Researcher: What surface does the binder cover on this target, a DUF2023 domain-containing protein from Sedimentisphaera cyanobacteriorum?

The target sequence is: MIALNETSKFASVSPDLEKRRISGGMEVFLHHFYEYKKGLRNLVLHTCYRDIGYGIICKLEHHNIEYLIYPLGKKRINVFFGNTDCLEIVRRIGKLCLSRYTAEEDFILGIMLGYDRCQQCERYLRLKQTRNEKRVINHNNESKKIPASTQAVSQPVAQGLKGG

The starting minibinder, of 81 residues, is: SDEEEERRYEEEAAEALRQVEEEGGDESPEEILEAIAAAAGSRSAFLNILFAFMRDSDLDGSDASFESTFLAIAEALEAQE

The predicted pose of the binder on its target:
Amino acid sequence: MIALNETSKFASVSPDLEKRRISGGMEVFLHHFYEYKKGLRNLVLHTCYRDIGYGIICKLEHHNIEYLIYPLGKKRINVFFGNTDCLEIVRRIGKLCLSRYTAEEDFILGIMLGYDRCQQCERYLRLKQTRNEKRVINHNNESKKIPASTQAVSQPVAQGLKGG
Amino acid sequence: SDEEEERRYEEEAAEALRQVEEEGGDESPEEILEAIAAAAGSRSAFLNILFAFMRDSDLDGSDASFESTFLAIAEALEAQE
Repeated sequence: MIALNETSKFASVSPDLEKRRISGGMEVFLHHFYEYKKGLRNLVLHTCYRDIGYGIICKLEHHNIEYLIYPLGKKRINVFFGNTDCLEIVRRIGKLCLSRYTAEEDFILGIMLGYDRCQQCERYLRLKQTRNEKRVINHNNESKKIPASTQAVSQPVAQGLKGG
Repeated sequence: SDEEEERRYEEEAAEALRQVEEEGGDESPEEILEAIAAAAGSRSAFLNILFAFMRDSDLDGSDASFESTFLAIAEALEAQE
């Protein structure tokens, strides 16, 4: 049984600081919101403190915009809103924390968010190489009984014929 | 107006939170989420009540059982809309 009333003396912290934090987070959300309304983005991800969640939900529902809001840790939320197919993909990934996305899931999300495609491709290759290196190291440590035959041959001969 | 709707959401969340606190005690994340879902009639009510509850509790969104239960409830409420 947890004692419920032992530390309630710390209520009333600085209200001006709290108002500025809340106002700033809402201001950023509104910039993203209007970018979506203008058609500049198809899916928006906004990470913020949970305190403004009421206002965000109210705004999105008032404008009939589809959304997903996921708790993040103890104090924050991830707000996704926009195109319903994009949101369905996020729902099917089924993870509250983006750090647990696979390289493939991360790539899909980055493309849906409208990030530069070349940068997302580079990020994917980096994530895939890093995760493969970790997996290979752990596998080798656990499978030291089996010698690995590694072939270093993998160069497709680049006969680049049709440059644009 | 947005101000009027936001006040309505806050009032609904406060009432439902009182009901959850009256009925609940030292429940698991799953039991807490299910109690909040039972008090909520919509996805927005569920989220607002949950966020109000989390403000004053040790409930953590990074807990794995929290994640699976939250996602199941949210999906079910969304399908009702």

Modeller: It covers a target helix bearing R50, Y54 and I57, a strand running from Y67 to L72, the loop after it, and a patch around L96 flanked by R91 and R100. The binder meets these mainly with its third and fourth helices. All structures here are computed, and every shift in binding reflects a model's assessment of the interface, not a measurement.

Researcher: Would G61A with E67D leave the binder holding the target any differently?

Modeller: Yes, more weakly, by prediction. Binder A61 touches target P71 but loses the backbone hydrogen bond that glycine makes with target G73. The shorter D67 still reaches target L96 and R100, yet the binder settles differently. Neither change is kept.

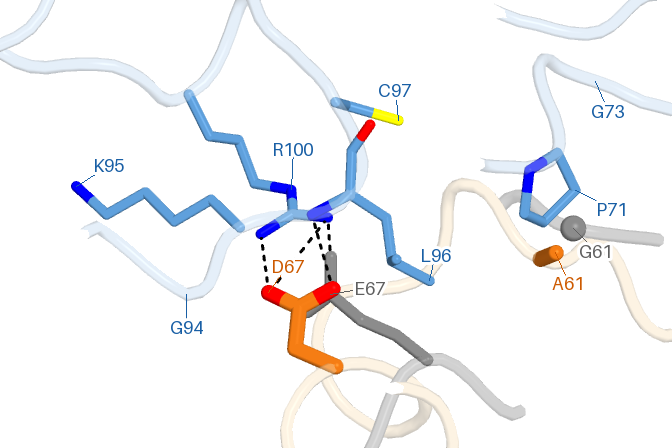
E67D and G61A near target P71, G73, L96 and R100, with old side chains gray, new ones orange and target residues blue. Here and below, any dashes link polar atoms that lie close in one sampled model; only those that persist from model to model count as bonds in the text.

Researcher: Estimate whether E10M with R43H improves, impairs or maintains binding.

Modeller: It likely impairs it greatly. M10, in the binder's first helix, finds target Y54. However, R43 in the third helix lies against target Y67 and hydrogen-bonds to its backbone, whereas histidine hardly reaches it. Losing that hold on the strand may be why the binder moves.

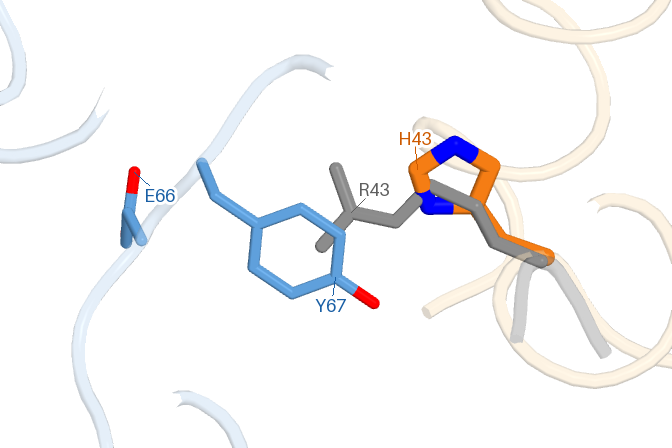
R43H beside target E66 and Y67.

Researcher: If F51V and D60E went in, would the complex be more or less stable?

Modeller: Much less stable, in the prediction, with no reliable placement of the binder. Its F51 normally sits among target R50, I69 and I77, a space valine probably cannot fill. D60 rests against the target loop at G73 and K74, so lengthening it may also contribute.

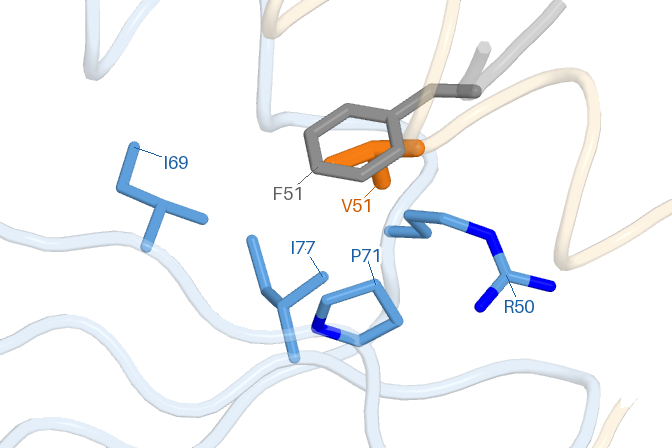
F51V laid onto the earlier pose, with target R50, I69, P71 and I77.

Researcher: Characterise the effect of E5Q, R43Y, E67I and F70G.

Modeller: Very unfavourable: predicted binding suffers so much that the arrangement is uncertain. Glycine removes the binder ring that covers target Y70, P71 and L96, and isoleucine cannot keep E67's salt bridge to target R100. Both are plausible costs, but the four changes cannot be separated.

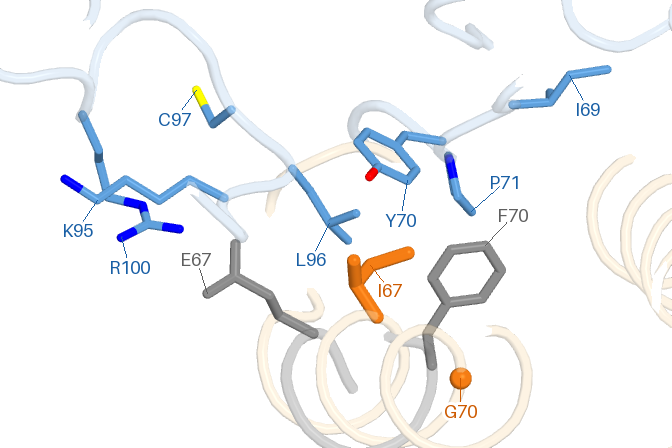
E67I and F70G laid onto the earlier pose, with target Y70, P71, L96 and R100.

Researcher: Is the variant with R43Y, N48V, G61A and F70Y an improvement?

Modeller: Yes, a predicted improvement, and it becomes the template, the design that further changes build on. The binder's new Y43 and Y70 both hydrogen-bond to the backbone of target I69 while their rings lie against the strand. Tyrosine suits an exposed strand because it offers a nonpolar face and a hydroxyl together. V48 stays against target Y54, and loop residue A61 contacts target P71, L72 and G73, here keeping the backbone bond. R43Y and G61A also appear in weaker variants, so a grouped result cannot convict each member.

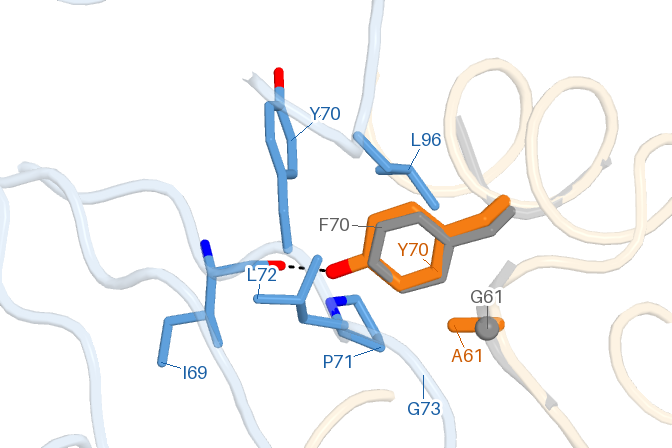
F70Y and G61A with target I69, Y70, P71, L72 and G73.

Researcher: Would E6G, L47G, F51H and E78M alter binding relative to this template?

Modeller: Yes, it is predicted to weaken. Binder G6 gives up target Y54, and G47 loses nearly all of leucine's contact with target I57 and I69. H51 hydrogen-bonds to the backbone of target R50 but leaves I57 and I77, while M78 exchanges a salt bridge to target R91 for packing. Thinner nonpolar cover is a likely cause.

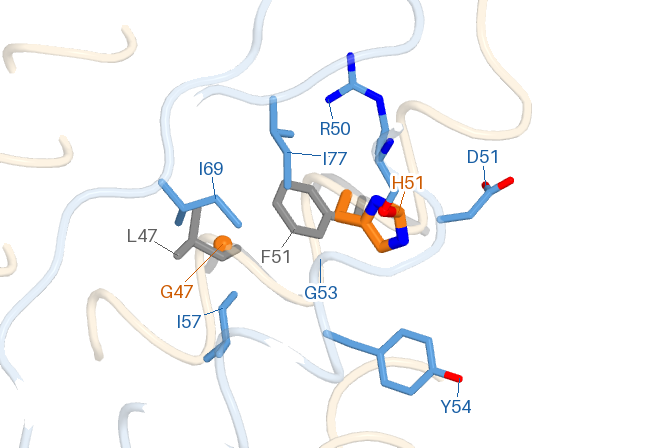
F51H and L47G with target R50, Y54, I57, I69 and I77.

Researcher: What is your estimate for E6R, Y9W, R55F and A61S?

Modeller: They likely impair binding severely. Binder W9 spreads onto target Y54, and S61 hydrogen-bonds to the backbone at target P71 and G73, but the binder is displaced. R6 only grazes Y54, F55 finds no lasting partner, and binder D2 loses its salt bridge to target K59. New local contacts need not mean a better overall fit.

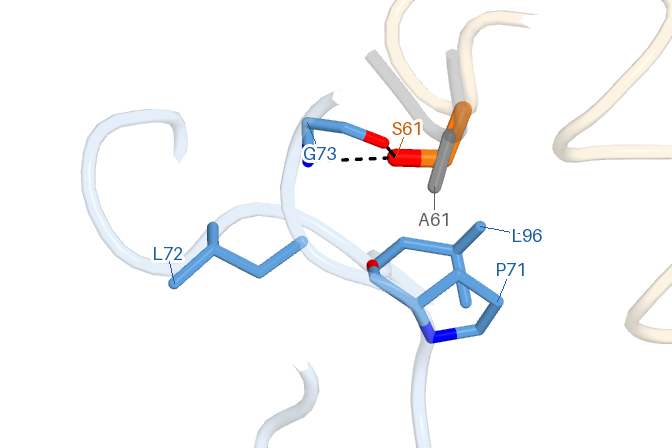
A61S with target P71, L72 and G73, the old binder laid onto the new pose.

Researcher: With E5D, E10P, L59M and E67V, is the complex more or less stable?

Modeller: Far less stable, as modelled, and without a dependable structure. Proline interrupts helical hydrogen bonding, so P10 may distort the binder's first helix where it meets target Y54. Valine at 67 also removes the charge that pairs with target R100, though the blame cannot be assigned.

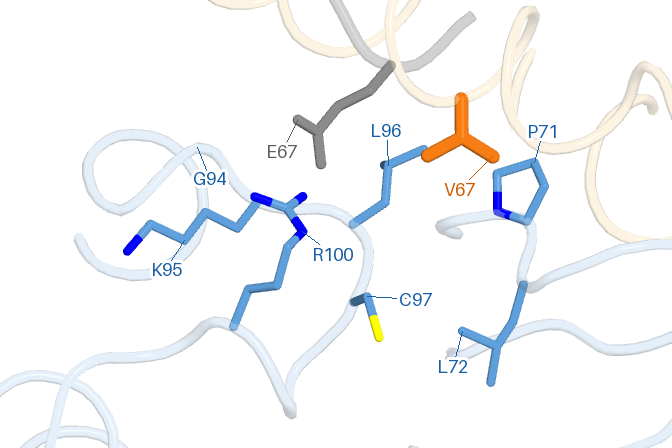
E67V laid onto the earlier pose, with target K95, L96 and R100.

Researcher: How would you characterise E6R with A16V?

Modeller: Favourable: predicted binding improves, and both enter the template. Binder R6 lies against target Y54, as the glutamate did, and arginine's flat, charged tip can suit an aromatic ring. V16 has no persistent contact with the target. Binder D2 gains a backbone hydrogen bond to Y54, but other first-helix contacts vanish, so the contacts do not clearly explain the gain.

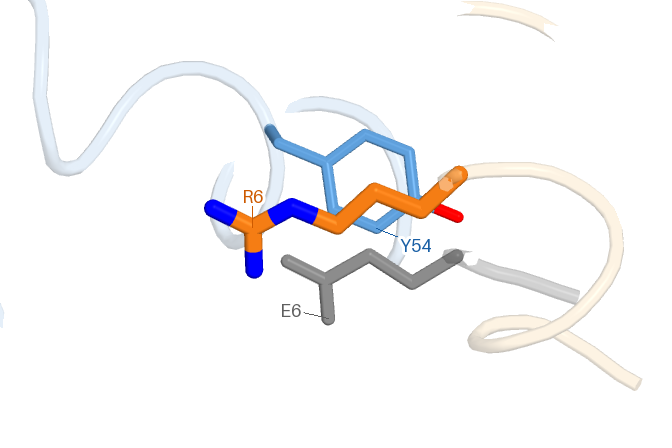
E6R beside target Y54, the old binder laid onto the new pose.

Researcher: Does the variant with D2M, Y43F, V48R and E78Q improve on that?

Modeller: No, it is a predicted step backward. Binder F43 keeps its ring against target Y67 but lacks the hydroxyl for the I69 backbone. M2 lets go of target Y54, while R48 stays beside it. Q78 trades the salt bridge to target R91 for a backbone hydrogen bond at Y67. The lost bonds at binder positions 2 and 43 are reasonable suspects.

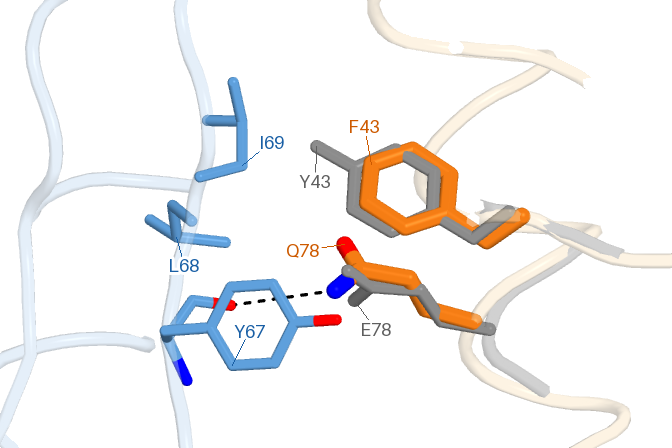
Y43F and E78Q with target Y67, L68 and I69, the old binder laid onto the new pose.

Researcher: Would M54I with F66P make any difference to binding?

Modeller: Yes, it is expected to be far weaker, and the model cannot settle on a docking. Binder F66 covers target P71 and L96, and proline both removes that ring and may strain the fourth helix. Branched isoleucine may also fit less well than flexible M54 against target R50.

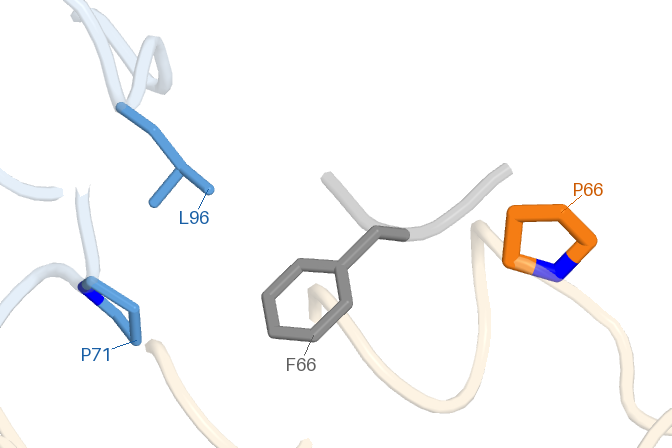
F66P laid onto the earlier pose, with target P71 and L96.

Researcher: Estimate the effect of R6Q, M54E, E67Q and E78L.

Modeller: They likely impair binding greatly. Binder Q6 stays on target Y54 and E54 forms a salt bridge with target R50, but Q67 and L78 give up those with target R100 and R91. The binder repositions, and its A61 loses the backbone bond to target G73. Possibly the new charge pair draws the nearby binder loop out of place.

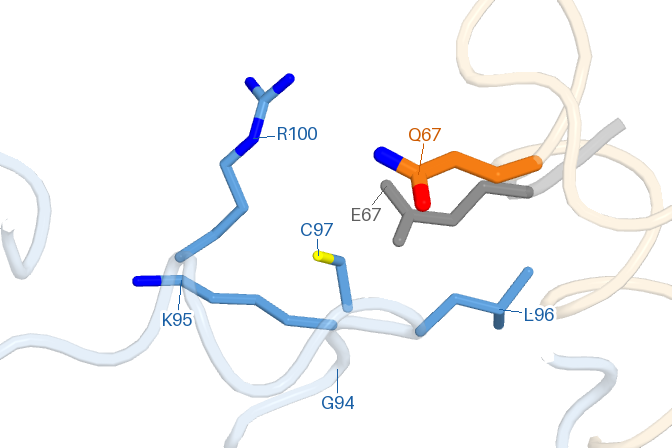
E67Q with target K95, L96 and R100.

Researcher: If R6L and A64P went in, what would happen to the stability of the complex?

Modeller: It is predicted to be more stable, and both join the template. Binder L6 offers target Y54 a wholly nonpolar partner, while binder D2 gains contact with Y54 and F51 with target I69. P64 makes no regular target contact. It sits at the start of the fourth helix, where proline is well tolerated and might steady the backbone. Either change could be responsible.

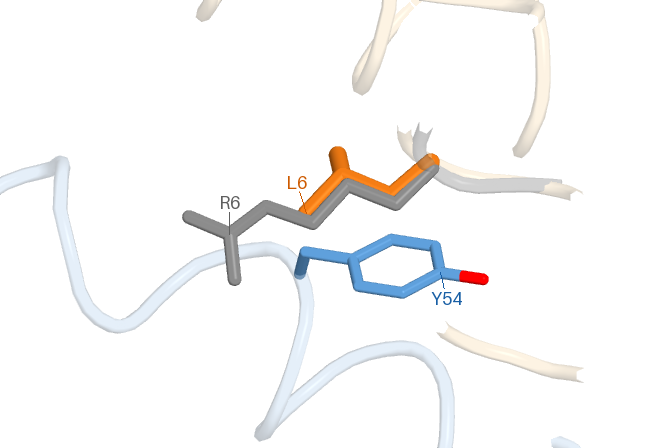
R6L beside target Y54, the old binder laid onto the new pose.

Researcher: Characterise A61G, E67Q, Y70F and E78R together.

Modeller: Neutral: predicted binding is essentially unaltered, so the template stays. Binder G61 keeps the backbone bond to target G73, and F70 still covers target Y70, P71 and L96 without its hydrogen bond to I69. Q67 and R78 lose their salt bridges, with R78 bonding to the backbone of target Y67 instead. This suggests the ring at binder position 70 matters more than its hydroxyl.

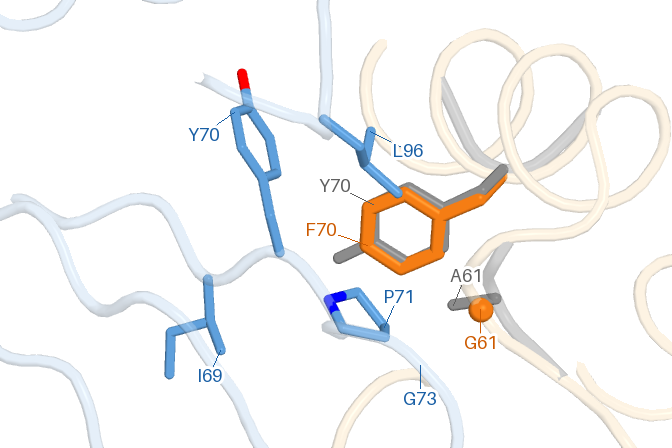
Y70F and A61G with target I69, Y70, P71 and G73, the old binder laid onto the new pose.

Researcher: Is the variant with L6E, D56N, S57T and D58P better than the template?

Modeller: No, the prediction is a step backward. Binder E6 still touches target Y54, but binder D2 and E5 lose their contacts with it. The other three changes, at the end of the third helix and in the following loop, make no sustained target contact. The result fits a preference for leucine at 6, although an altered loop could also explain it.

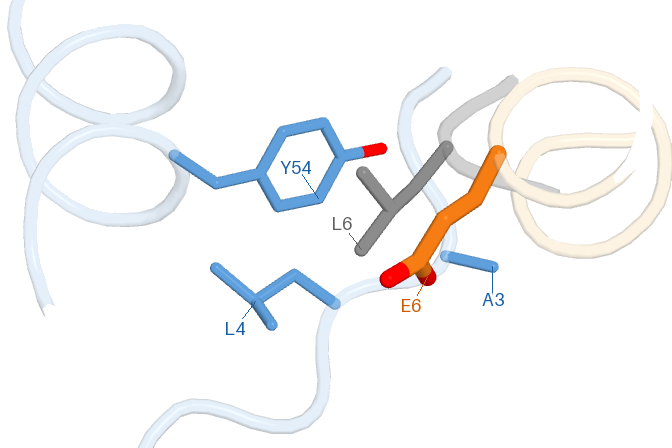
L6E with target Y54, A3 and L4.

Researcher: Would E67Q and E78R by themselves change binding?

Modeller: No, essentially no difference is predicted, and they are not adopted. Binder Q67 stays against target L96 without the salt bridge to R100. R78 pairs with target E66, though it sits near the like charge of R91. The original salt bridges therefore seem dispensable here, which weakens them as explanations for the earlier losses.

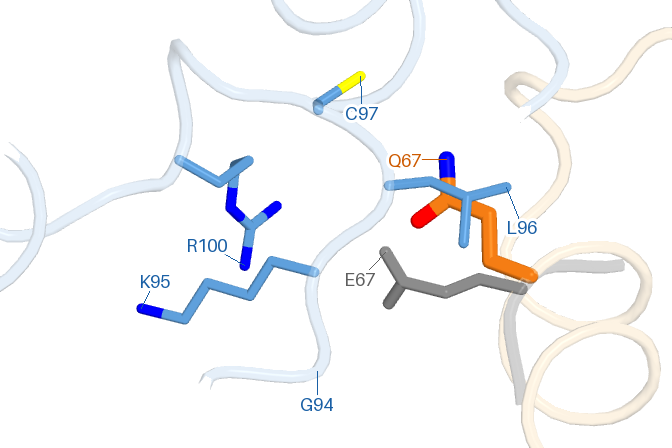
E67Q with target G94, L96 and R100.

Researcher: Do you expect L17I, L50M, Y70A and L71Q to improve, impair or maintain binding?

Modeller: They likely impair it severely, leaving no trustworthy arrangement. Alanine strips the ring from binder position 70, and glutamine puts a polar group where L71 meets target Y70, G94 and L96. Exposing that patch is a plausible cause. Binder L17 and L50 have little or no target contact, but replacing them could disturb the binder's own fold.

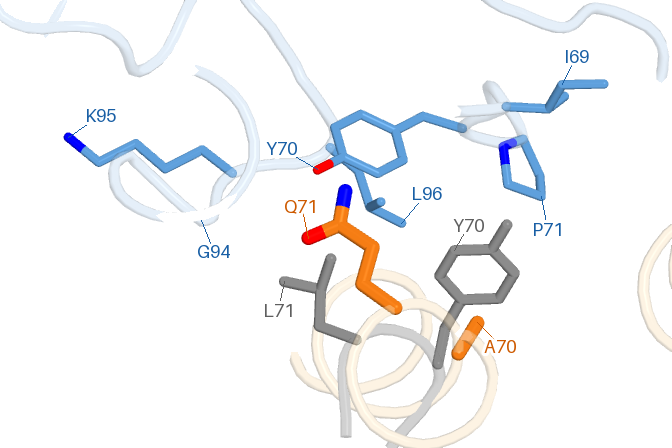
L71Q and Y70A laid onto the earlier pose, with target Y70, P71, G94 and L96.

Researcher: With L59K and L71H, would the complex be more or less stable?

Modeller: Less stable, by prediction, so neither is kept. Binder H71 retains leucine's neighbours and adds a hydrogen bond to the backbone of target G94, but its polarity may suit the patch less well. K59 brings a positive charge near target K74, and the binder loop rearranges, with A61 losing its bond to target G73.

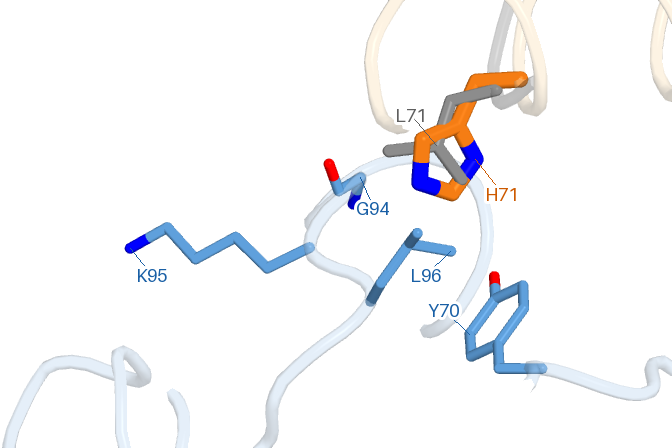
L71H with target Y70, G94 and L96.

Researcher: Which design comes out best overall?

Modeller: The one carrying E6L, A16V, R43Y, N48V, G61A, A64P and F70Y. Its modelled interface is confident, and it is predicted to bind far better than the starting design.

Its sequence is: SDEEELRRYEEEAAEVLRQVEEEGGDESPEEILEAIAAAAGSYSAFLVILFAFMRDSDLDASDPSFESTYLAIAEALEAQE

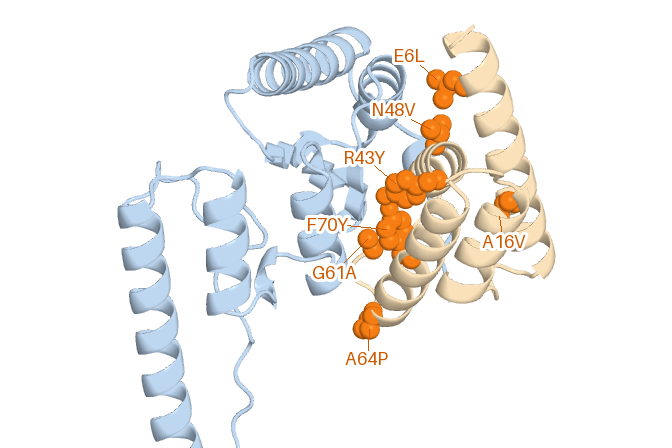
The final complex, with the target pale blue, the binder pale orange and side chains that differ from the start as orange spheres.

Researcher: What does this target want from a binder?

Modeller: The predictions favour broad nonpolar cover, though grouped changes make each position's role an inference. Binder L47 and F51 fill the space around target I57, I69 and I77, with M54 against target R50. Binder F66, L71 and an aromatic ring at 70 cover the patch formed by target Y70, P71 and L96. Target Y54 appears well served by binder L6 and V48.

The favoured polar contacts go to the target's backbone, from a tyrosine at binder position 43 to I69, and from glycine or alanine at 61 to G73. The glutamates at binder positions 67 and 78 look replaceable, at least by glutamine and arginine together. The predictions argue against shrinking the large hydrophobic side chains, swapping them for polar ones to gain a bond, or placing proline within a helix beyond its very start.